User: What chemical problem does this site on the polyhydroxyalkanoic acid system protein pose for an antibody Fv?

Target sequence: MAKISVERTHDLGKEAARAKADQLAQKLSDSYGLKPQWVGDTLEFKGSGVEGAVEVGEDLIRVDVKLGLLMSAMSGMIKTEIEKALDKALA

Starting design: VH: EVKLVESGGGLVQPGGSLRLACATSGFTESDYIDSWVRQPPGKALEWLGFIGSEEDGNTTEYSASVKGRFTISRDNSQSSLYLQMNTLRAEDSATYYCARLVYHEYKPKDYWGQGTLVTVSA VL: DIVMTQSPSSLAVSAGEKVTMNCKSSQSLVLFLIGKNFLAWYQQKPGQSPKLLIYWASRRASGVPDRFTGSGSGTDFALTISSVQAEDLAVYYCKQSIPTITFGGGTKLEIK

Structure prediction before any mutation:
């Protein structure tokens, strides 16, 4: 089982950062059929061999993802896509 | 040259046990996934379970059809994968294959053995 | 559990004809974030072990002739053989591999 952790600093403030995470939540639902759910300031999601969380803070966003064994070989690709998505959202 | 060779098949009575072996050779990869797959005569392929590499902690997963009755294990000192089959039933009669999945540059490649026949009959 | 349904269960065609066989998954096979479909096609000739033909729904494995084409996305997939040859006599299986492994029931291809 592979684990991915990606962090980025930001200057959006928590409210704007949560709005960005809501946009991600909609994409996760629309594109992958996942059911994201807010638990406090953390957006949790799972399904199809993936478990993940997006923690939203005042100046930090942290994404953690756990992959099932059959997806572990793709962890490098998935990490790269997470980094791209965060960089785009925080630009 | 890479190879997988199954052995240990044969005739067994219902309720009995049998242990299949899969000898692996020629592989250089340290990150791989091994599976057992069976095929009853004239019927479809059925995946039974997989076991991850030693680096992945030898994690196993099983299909619902065999969970609790079959156990997959590995002995790296003998380059061997095993399938322990207990409480055998007539519907377990099949050719049993081992297969190894590896990735090269994220692209999957698998290798299959020739199969070993298991017949469960009174 | 994911159910994989193949159709037709069998077909017979003349050499040179085009055939299409279908595979449906009870759930989407799109891999999270990278958009790849974890659907593969296997060929099993009489008396032989299965051989990987197509991975990620549409990518041909090494050494597989151009006449084999995989297509589809999400839950609906197809394997097309553009000009069937005598050596294509086999049973064809689709396989999903997310999060576990499930084979379809197979499509038997016969050459008249």
């Amino acid at each position: 089982m592979a684990k991915i952790s990606v962090e980025r600093t930001h200057d959006l403030g928590k409210e704007a950062a949560r709005a960005k995470a809501d946009q991600l939540a909609q994409k996760l639902s629309d594109s992958y059929g996942l059911k994201p759910q807010w638990v406090g300031d953390t957006l949790e999601f799972k399904g199809s061999g993936v478990e993940g969380a997006v923690e939203v803070g005042e100046d930090l966003i942290r994404v953690d993802v756990k992959l099932g064994l059959l997806m572990s070989a793709m962890s490098g690709m998935i990490k790269t896509e997470i980094e791209k998505a965060l960089d785009k959202a925080l630009a | 040259e890479v190879k997988l060779v199954e052995s240990g098949g044969g005739l067994v009575q219902p309720g009995g046990s049998l242990r299949l072996a899969c000898a692996t050779s020629g592989f250089t990869e340290s990150d791989y996934i091994d599976s057992w797959v069976r095929q009853p005569p004239g019927k479809a392929l059925e995946w039974l379970g997989f076991i991850g590499s030693e680096e992945d902690g030898n994690t196993t997963e099983y299909s619902a059809s065999v969970k609790g009755r079959f156990t997959i294990s590995r002995d790296n000192s003998q380059s061997s994968l095993y399938l322990q089959m207990n409480t055998l039933r007539a519907e377990d009669s099949a050719t049993y294959y081992c297969a190894r999945l590896v990735y090269h540059e994220y692209k999957p490649k698998d290798y299959w053995g020739q199969g070993t026949l298991v017949t469960v009959s009174a | 559990d994911i159910v994989m349904t193949q159709s037709p269960s069998s077909l017979a065609v003349s050499a040179g004809e085009k055939v299409t066989m279908n595979c449906k998954s009870s759930q989407s096979l799109v891999l999270f974030l990278i958009g790849k479909n974890f659907l593969a096609w296997y060929q099993q000739k009489p008396g032989q072990s299965p051989k990987l033909l197509i991975y990620w729904a549409s990518r041909r494995a090494s050494g597989v002739p151009d006449r084999f084409t995989g297509s589809g996305s999400g839950t609906d997939f197809a394997l097309t053989i553009s000009s069937v040859q005598a050596e294509d006599l086999a049973v064809y299986y689709c396989k999903q591999s997310i999060p576990t492994i499930t084979f379809g029931g197979g499509t038997k291809l016969e050459i008249k």

Model: The site is largely helical and rich in methionine and leucine. Such side chains offer little hydrogen bonding, so a binder must recognize a greasy, flexible surface mainly by shape. All structures and binding effects here are computed, and none is measured. Numbering runs sequentially along each chain, without an antibody scheme.

User: What do heavy D31->S and heavy D56->Y do?

Model: Predicted stability is essentially unchanged, so the starting design remains the incumbent, the best so far. Heavy position 31 has no lasting target contact either way. Heavy Y56 keeps the aspartate's contact with target L69 and adds S72, without evident benefit.

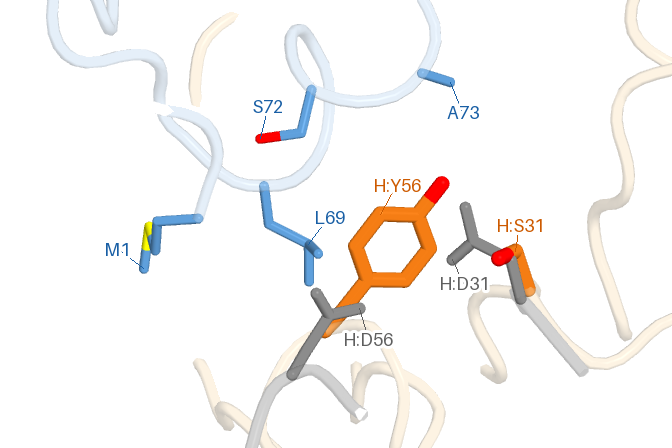
Heavy D56->Y and D31->S with target M1, L69, S72 and A73; old side chains are gray, new ones orange and target residues blue. In every panel, a dashed line is a polar contact in that particular model; the text follows the consensus of the predictions, so the two can differ.

User: How about heavy T59->S, Y103->V and Y106->R with light F32->Y?

Model: This candidate is predicted to destabilize the complex greatly. Light F32, in CDR-L1, sits among target L28, Y32, L34, F45, V50, V65 and I78, whereas the tyrosine meets only target S31 in a shifted pose. In CDR-H3, heavy V103 loses target M74 and heavy R106 disengages. Burying a hydroxyl in that greasy pocket may be costly, but the substitutions cannot be judged separately.

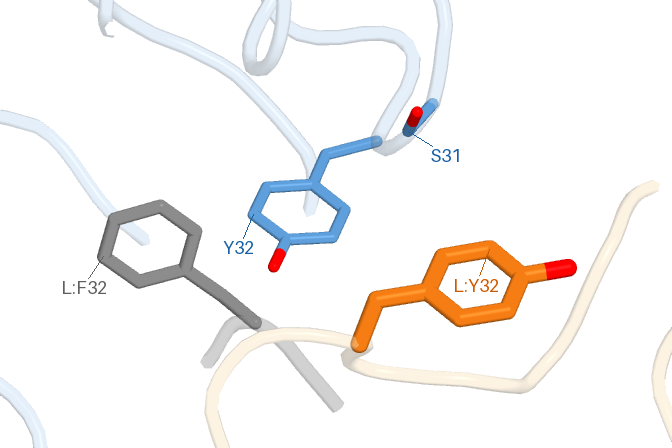
Light F32->Y with target S31 and Y32, the old binder overlaid on the new pose.

User: And light F38->Q alone?

Model: The prediction is neutral. The CDR-L1 ring rests against target M74, while glutamine only grazes L70 and M74, suggesting the ring is dispensable in this design.

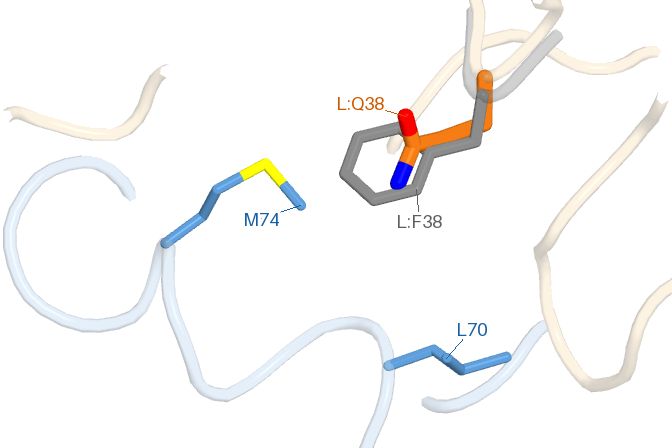
Light F38->Q with target L70 and M74.

User: What about light S97->G?

Model: Modelled stability holds level. Either residue at this CDR-L3 position just brushes target L70. Some light-chain contacts with target M74 and M77 lapse, apparently at little cost.

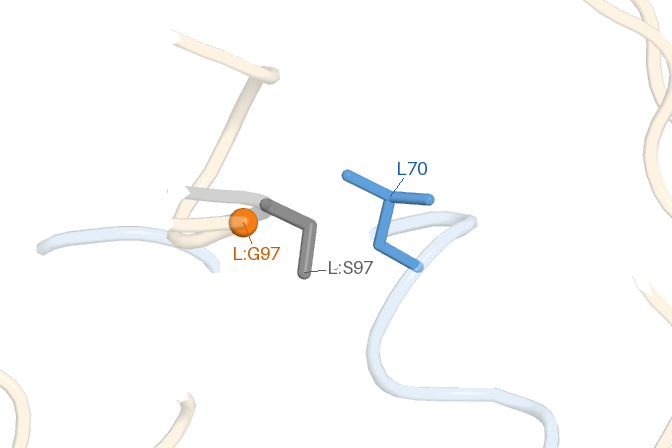
Light S97->G with target L70.

User: What happens with heavy Y106->I?

Model: It is predicted to destabilize the complex. Tyrosine covers target A73, M74 and M77, but isoleucine hardly reaches M77, which light K36 also releases. The shorter, branched side chain probably cannot span this helical face.

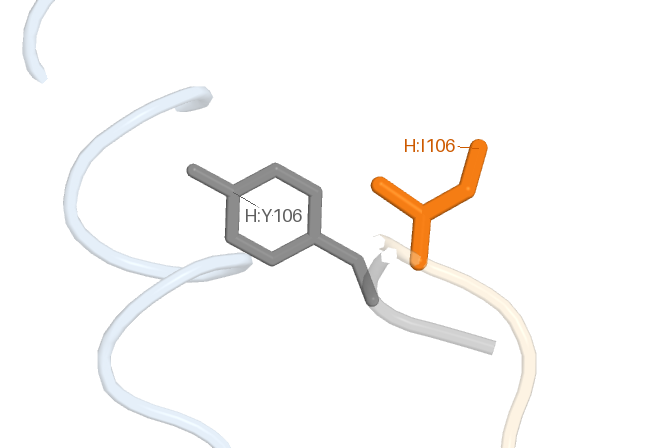
Heavy Y106->I, the old binder overlaid on the new pose, with no target residue near enough to draw.

User: And heavy I33->L with light V30->L, R59->T and P99->K?

Model: Together they make no appreciable predicted difference. Heavy L33 keeps target L69 but loses L70, light positions 30 and 99 shed marginal contacts, and light 59 stays off the target. Gains elsewhere, including a hydrogen bond from heavy D56 to the target M1 backbone, may offset light F32 losing target L28 and L34.

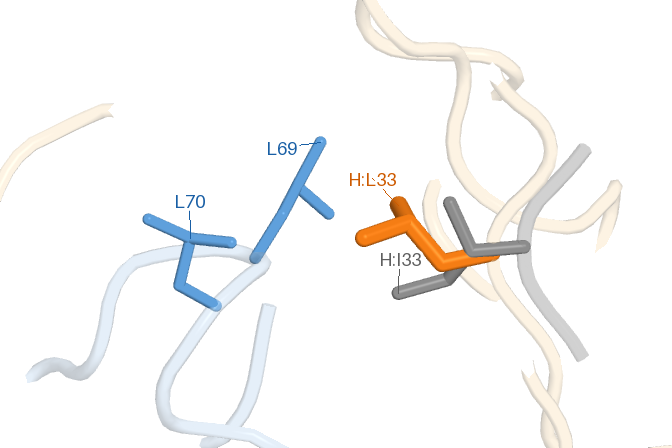
Heavy I33->L with target L69 and L70.

User: What if heavy I33->L comes with light L31->F?

Model: The pair is predicted to stabilize the complex, and this candidate becomes the incumbent. Heavy L33, in CDR-H1, retains target L69 and L70. Light L31 lies against target M71 and M74, whereas phenylalanine reaches S48, V50, M71 and I78. The larger ring plausibly bridges the target's strand and helix, though neither substitution is tested alone.

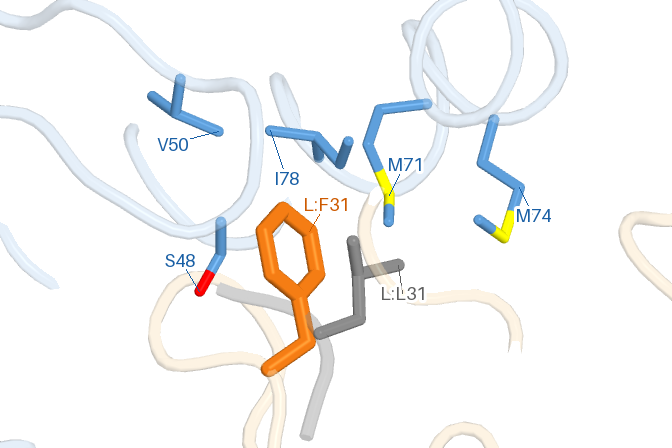
Light L31->F with target S48, V50, M71, M74 and I78.

User: From there, what of heavy Y103->W with light V30->Y, W56->F and I98->H?

Model: Strong destabilization is predicted. Heavy W103 and light Y30 keep their predecessors' partners, but light F56 trades target M77 for M74, and light H98 loses target M71. Light F32 also gives up target S48 and V50. New hydrogen bonds to the target backbone do not compensate, and no single cause is identifiable.

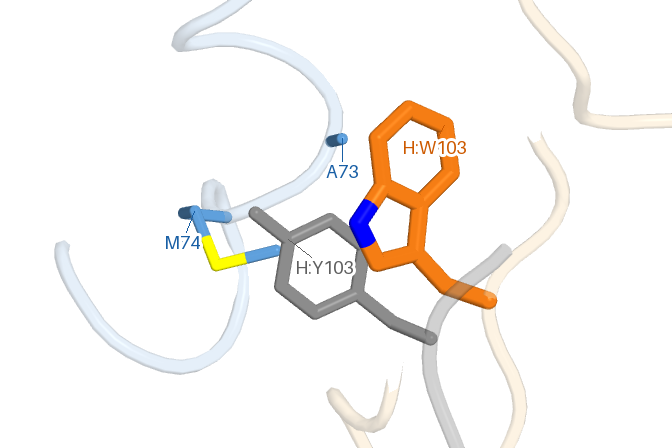
Heavy Y103->W with target A73 and M74.

User: How do heavy G52->Y and T59->L fare with light I98->Y and P99->S?

Model: They are expected to destabilize the complex. Heavy Y52 gains packing against target L69, S72 and A73, and heavy L59 keeps L69, but heavy L33 loses target L69 and L70. Light Y98 drops target M71, while light S99 loosens from target S48 and G49. The added bulk may displace existing packing.

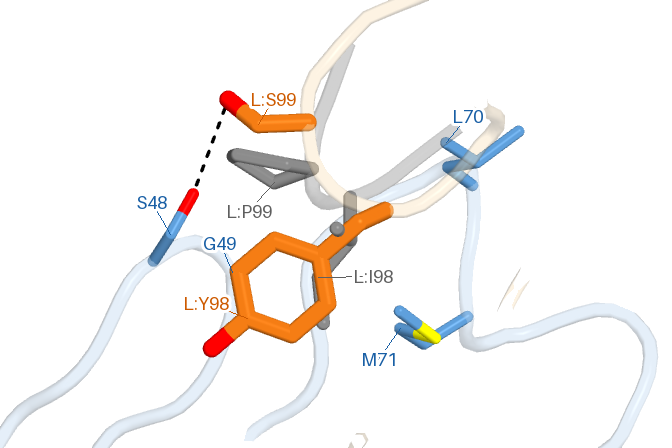
Light I98->Y and P99->S with target S48, G49, L70 and M71.

User: And heavy Y103->Q by itself?

Model: The modelled complex is destabilized. Tyrosine lies against target A73 and M74. Glutamine moves to M74 and M77 and hydrogen-bonds to the target backbone at G76 and M77, while light I34 loses target M77. Those bonds may not repay the cost of stripping water from an amide and removing the ring.

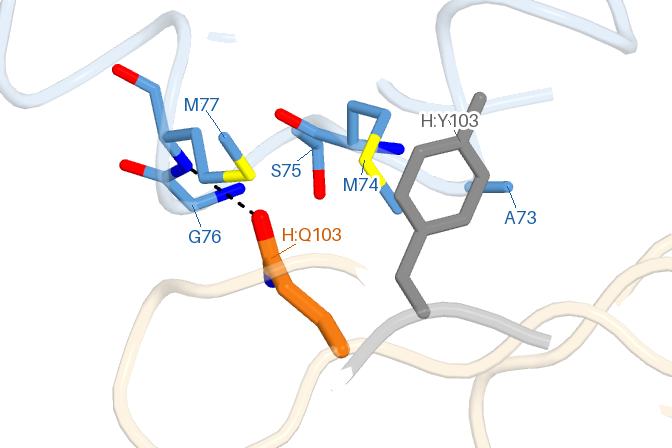
Heavy Y103->Q with target A73, M74, S75, G76 and M77.

User: What does light F38->Y do?

Model: This substitution is predicted to destabilize the complex. In the incumbent, phenylalanine touches target M71 and M74, and tyrosine keeps only M71. The extra hydroxyl may fit poorly beside the methionines.

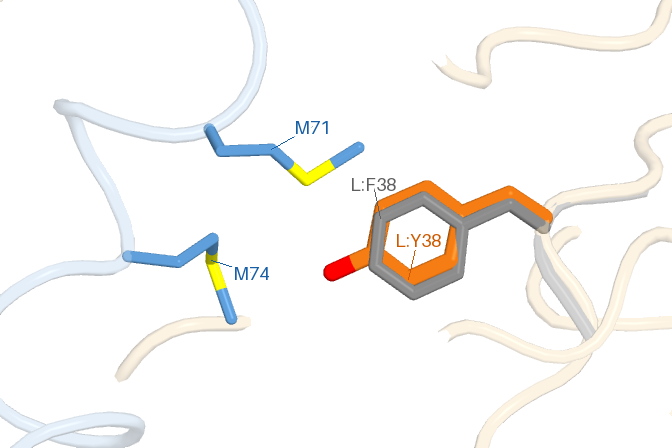
Light F38->Y with target M71 and M74.

User: And light F38->W?

Model: Destabilization is again predicted. Tryptophan keeps target M71 and M74, so the contacts do not explain it. Since glutamine is tolerated, albeit in the starting design, the difficulty may be exceeding phenylalanine's size.

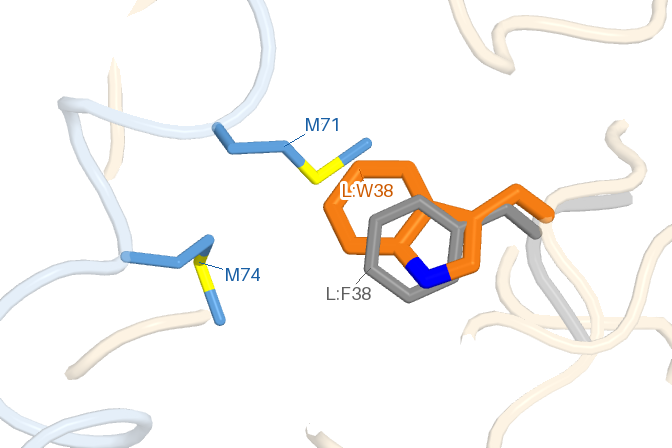
Light F38->W with target M71 and M74.

User: What about heavy G52->F with light V30->S, F32->W and I98->T?

Model: This candidate is predicted to destabilize the complex severely, and its binding geometry is too uncertain to assign contacts. Tryptophan might overfill the target pocket around light F32, but any of these substitutions could be responsible.

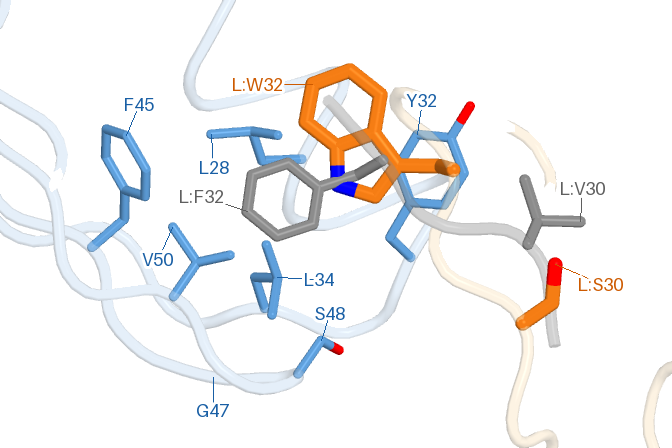
Light F32->W and V30->S with target L28, Y32, L34, F45 and V50.

User: How do light I98->Y and T100->P fare?

Model: A large destabilization is predicted. Light Y98 keeps target M71 but loses S48, and light P100 lacks threonine's faint contact with target L70. Neighboring light P99 shifts from target S48 and G49 to L70, and light F31 also loses target S48. A bulkier residue followed by consecutive prolines may reshape CDR-L3.

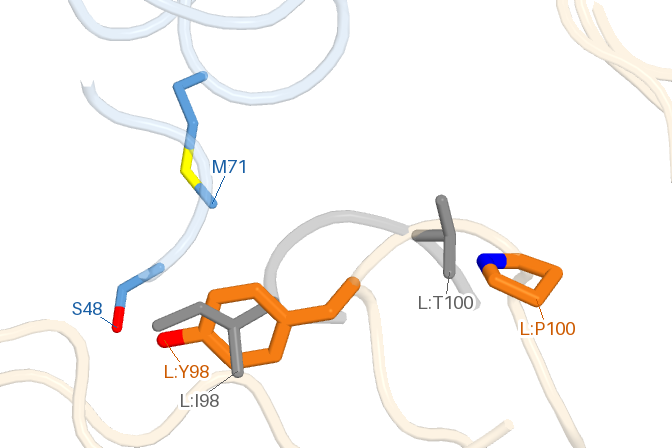
Light I98->Y and T100->P with target S48 and M71.

User: And light I34->L?

Model: It is predicted to stabilize the complex and joins the incumbent. Both isomers contact target M77, I78 and E81 from CDR-L1, so the partners alone give no explanation. Moving the branch away from the backbone may ease the fit against the helix.

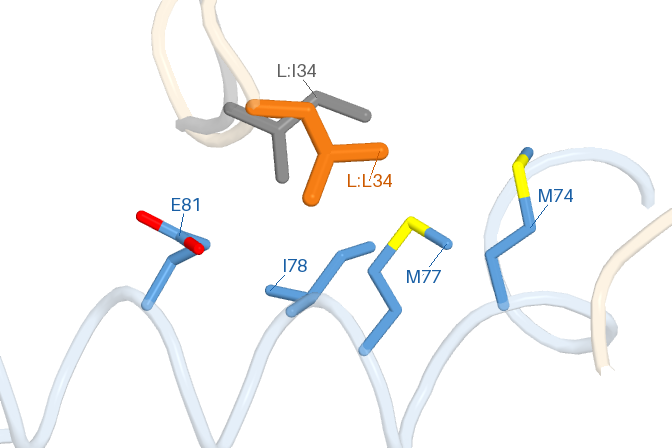
Light I34->L with target M74, M77, I78 and E81.

User: What about light L33->I, G35->D, R59->N and I98->L?

Model: The set stabilizes the modelled complex, and all are carried forward. Light D35 hydrogen-bonds to target Y32, where glycine has no lasting contact. Light I33 keeps target V50 and I78, light N59 stays unengaged, and light L98 keeps target S48 but loses M71. Heavy D56 also bonds to the target M1 backbone. Polar bonds bordering the greasy patch may help, though no substitution is isolated.

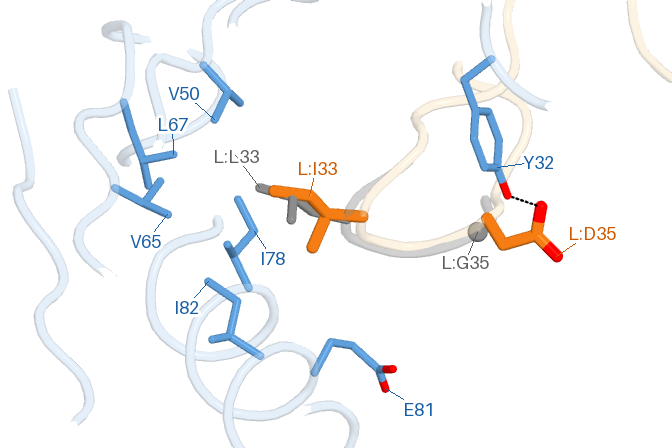
Light L33->I and G35->D with target Y32, V50, I78 and nearby residues.

User: And heavy Y106->F?

Model: Predicted stability is about the same, so the incumbent keeps tyrosine. Either ring contacts target M77, and heavy Y103 now reaches it too. Taken with the isoleucine result, this suggests the ring matters more than its hydroxyl.

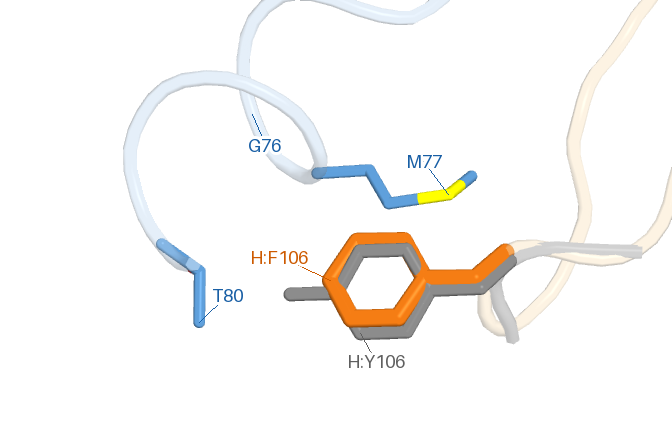
Heavy Y106->F with target G76, M77 and T80.

User: Which design comes out best overall?

Model: It carries heavy I33->L and light L31->F, L33->I, I34->L, G35->D, R59->N and I98->L. Its complex is predicted to be far more stable than the starting one, with a confidently modelled interface.

Final design: VH: EVKLVESGGGLVQPGGSLRLACATSGFTESDYLDSWVRQPPGKALEWLGFIGSEEDGNTTEYSASVKGRFTISRDNSQSSLYLQMNTLRAEDSATYYCARLVYHEYKPKDYWGQGTLVTVSA VL: DIVMTQSPSSLAVSAGEKVTMNCKSSQSLVFFILDKNFLAWYQQKPGQSPKLLIYWASNRASGVPDRFTGSGSGTDFALTISSVQAEDLAVYYCKQSLPTITFGGGTKLEIK

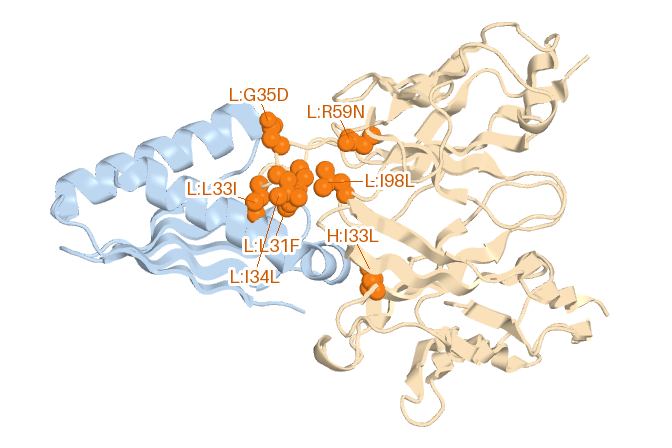
The whole final complex, target pale blue and binder pale orange, with side chains that differ from the start as orange spheres.

User: What does this target want from a binder?

Model: The predictions favor a hydrophobic CDR-L1. Light F32 sits among target L28, Y32, L34, F45 and V50, light F31 spans target V50, M71 and I78, and aliphatic light I33 and L34 flank target I78, with leucine preferred over isoleucine at light 34. Light D35 offers target Y32 a polar partner. Of these, only light L34 is supported by a single substitution.

Around that core, the favored design covers target L69 and L70 with heavy L33 and F50, and target A73, M74 and M77 with rings at heavy 103 and 106. Light L98 and P99 hold CDR-L3 against the target loop at S48.

The predictions disfavor glutamine at heavy 103, isoleucine at heavy 106 and rings larger than phenylalanine at light 38. Larger rings at light 32 and aromatics at light 98 or heavy 52 also look risky, though they appear only in combinations.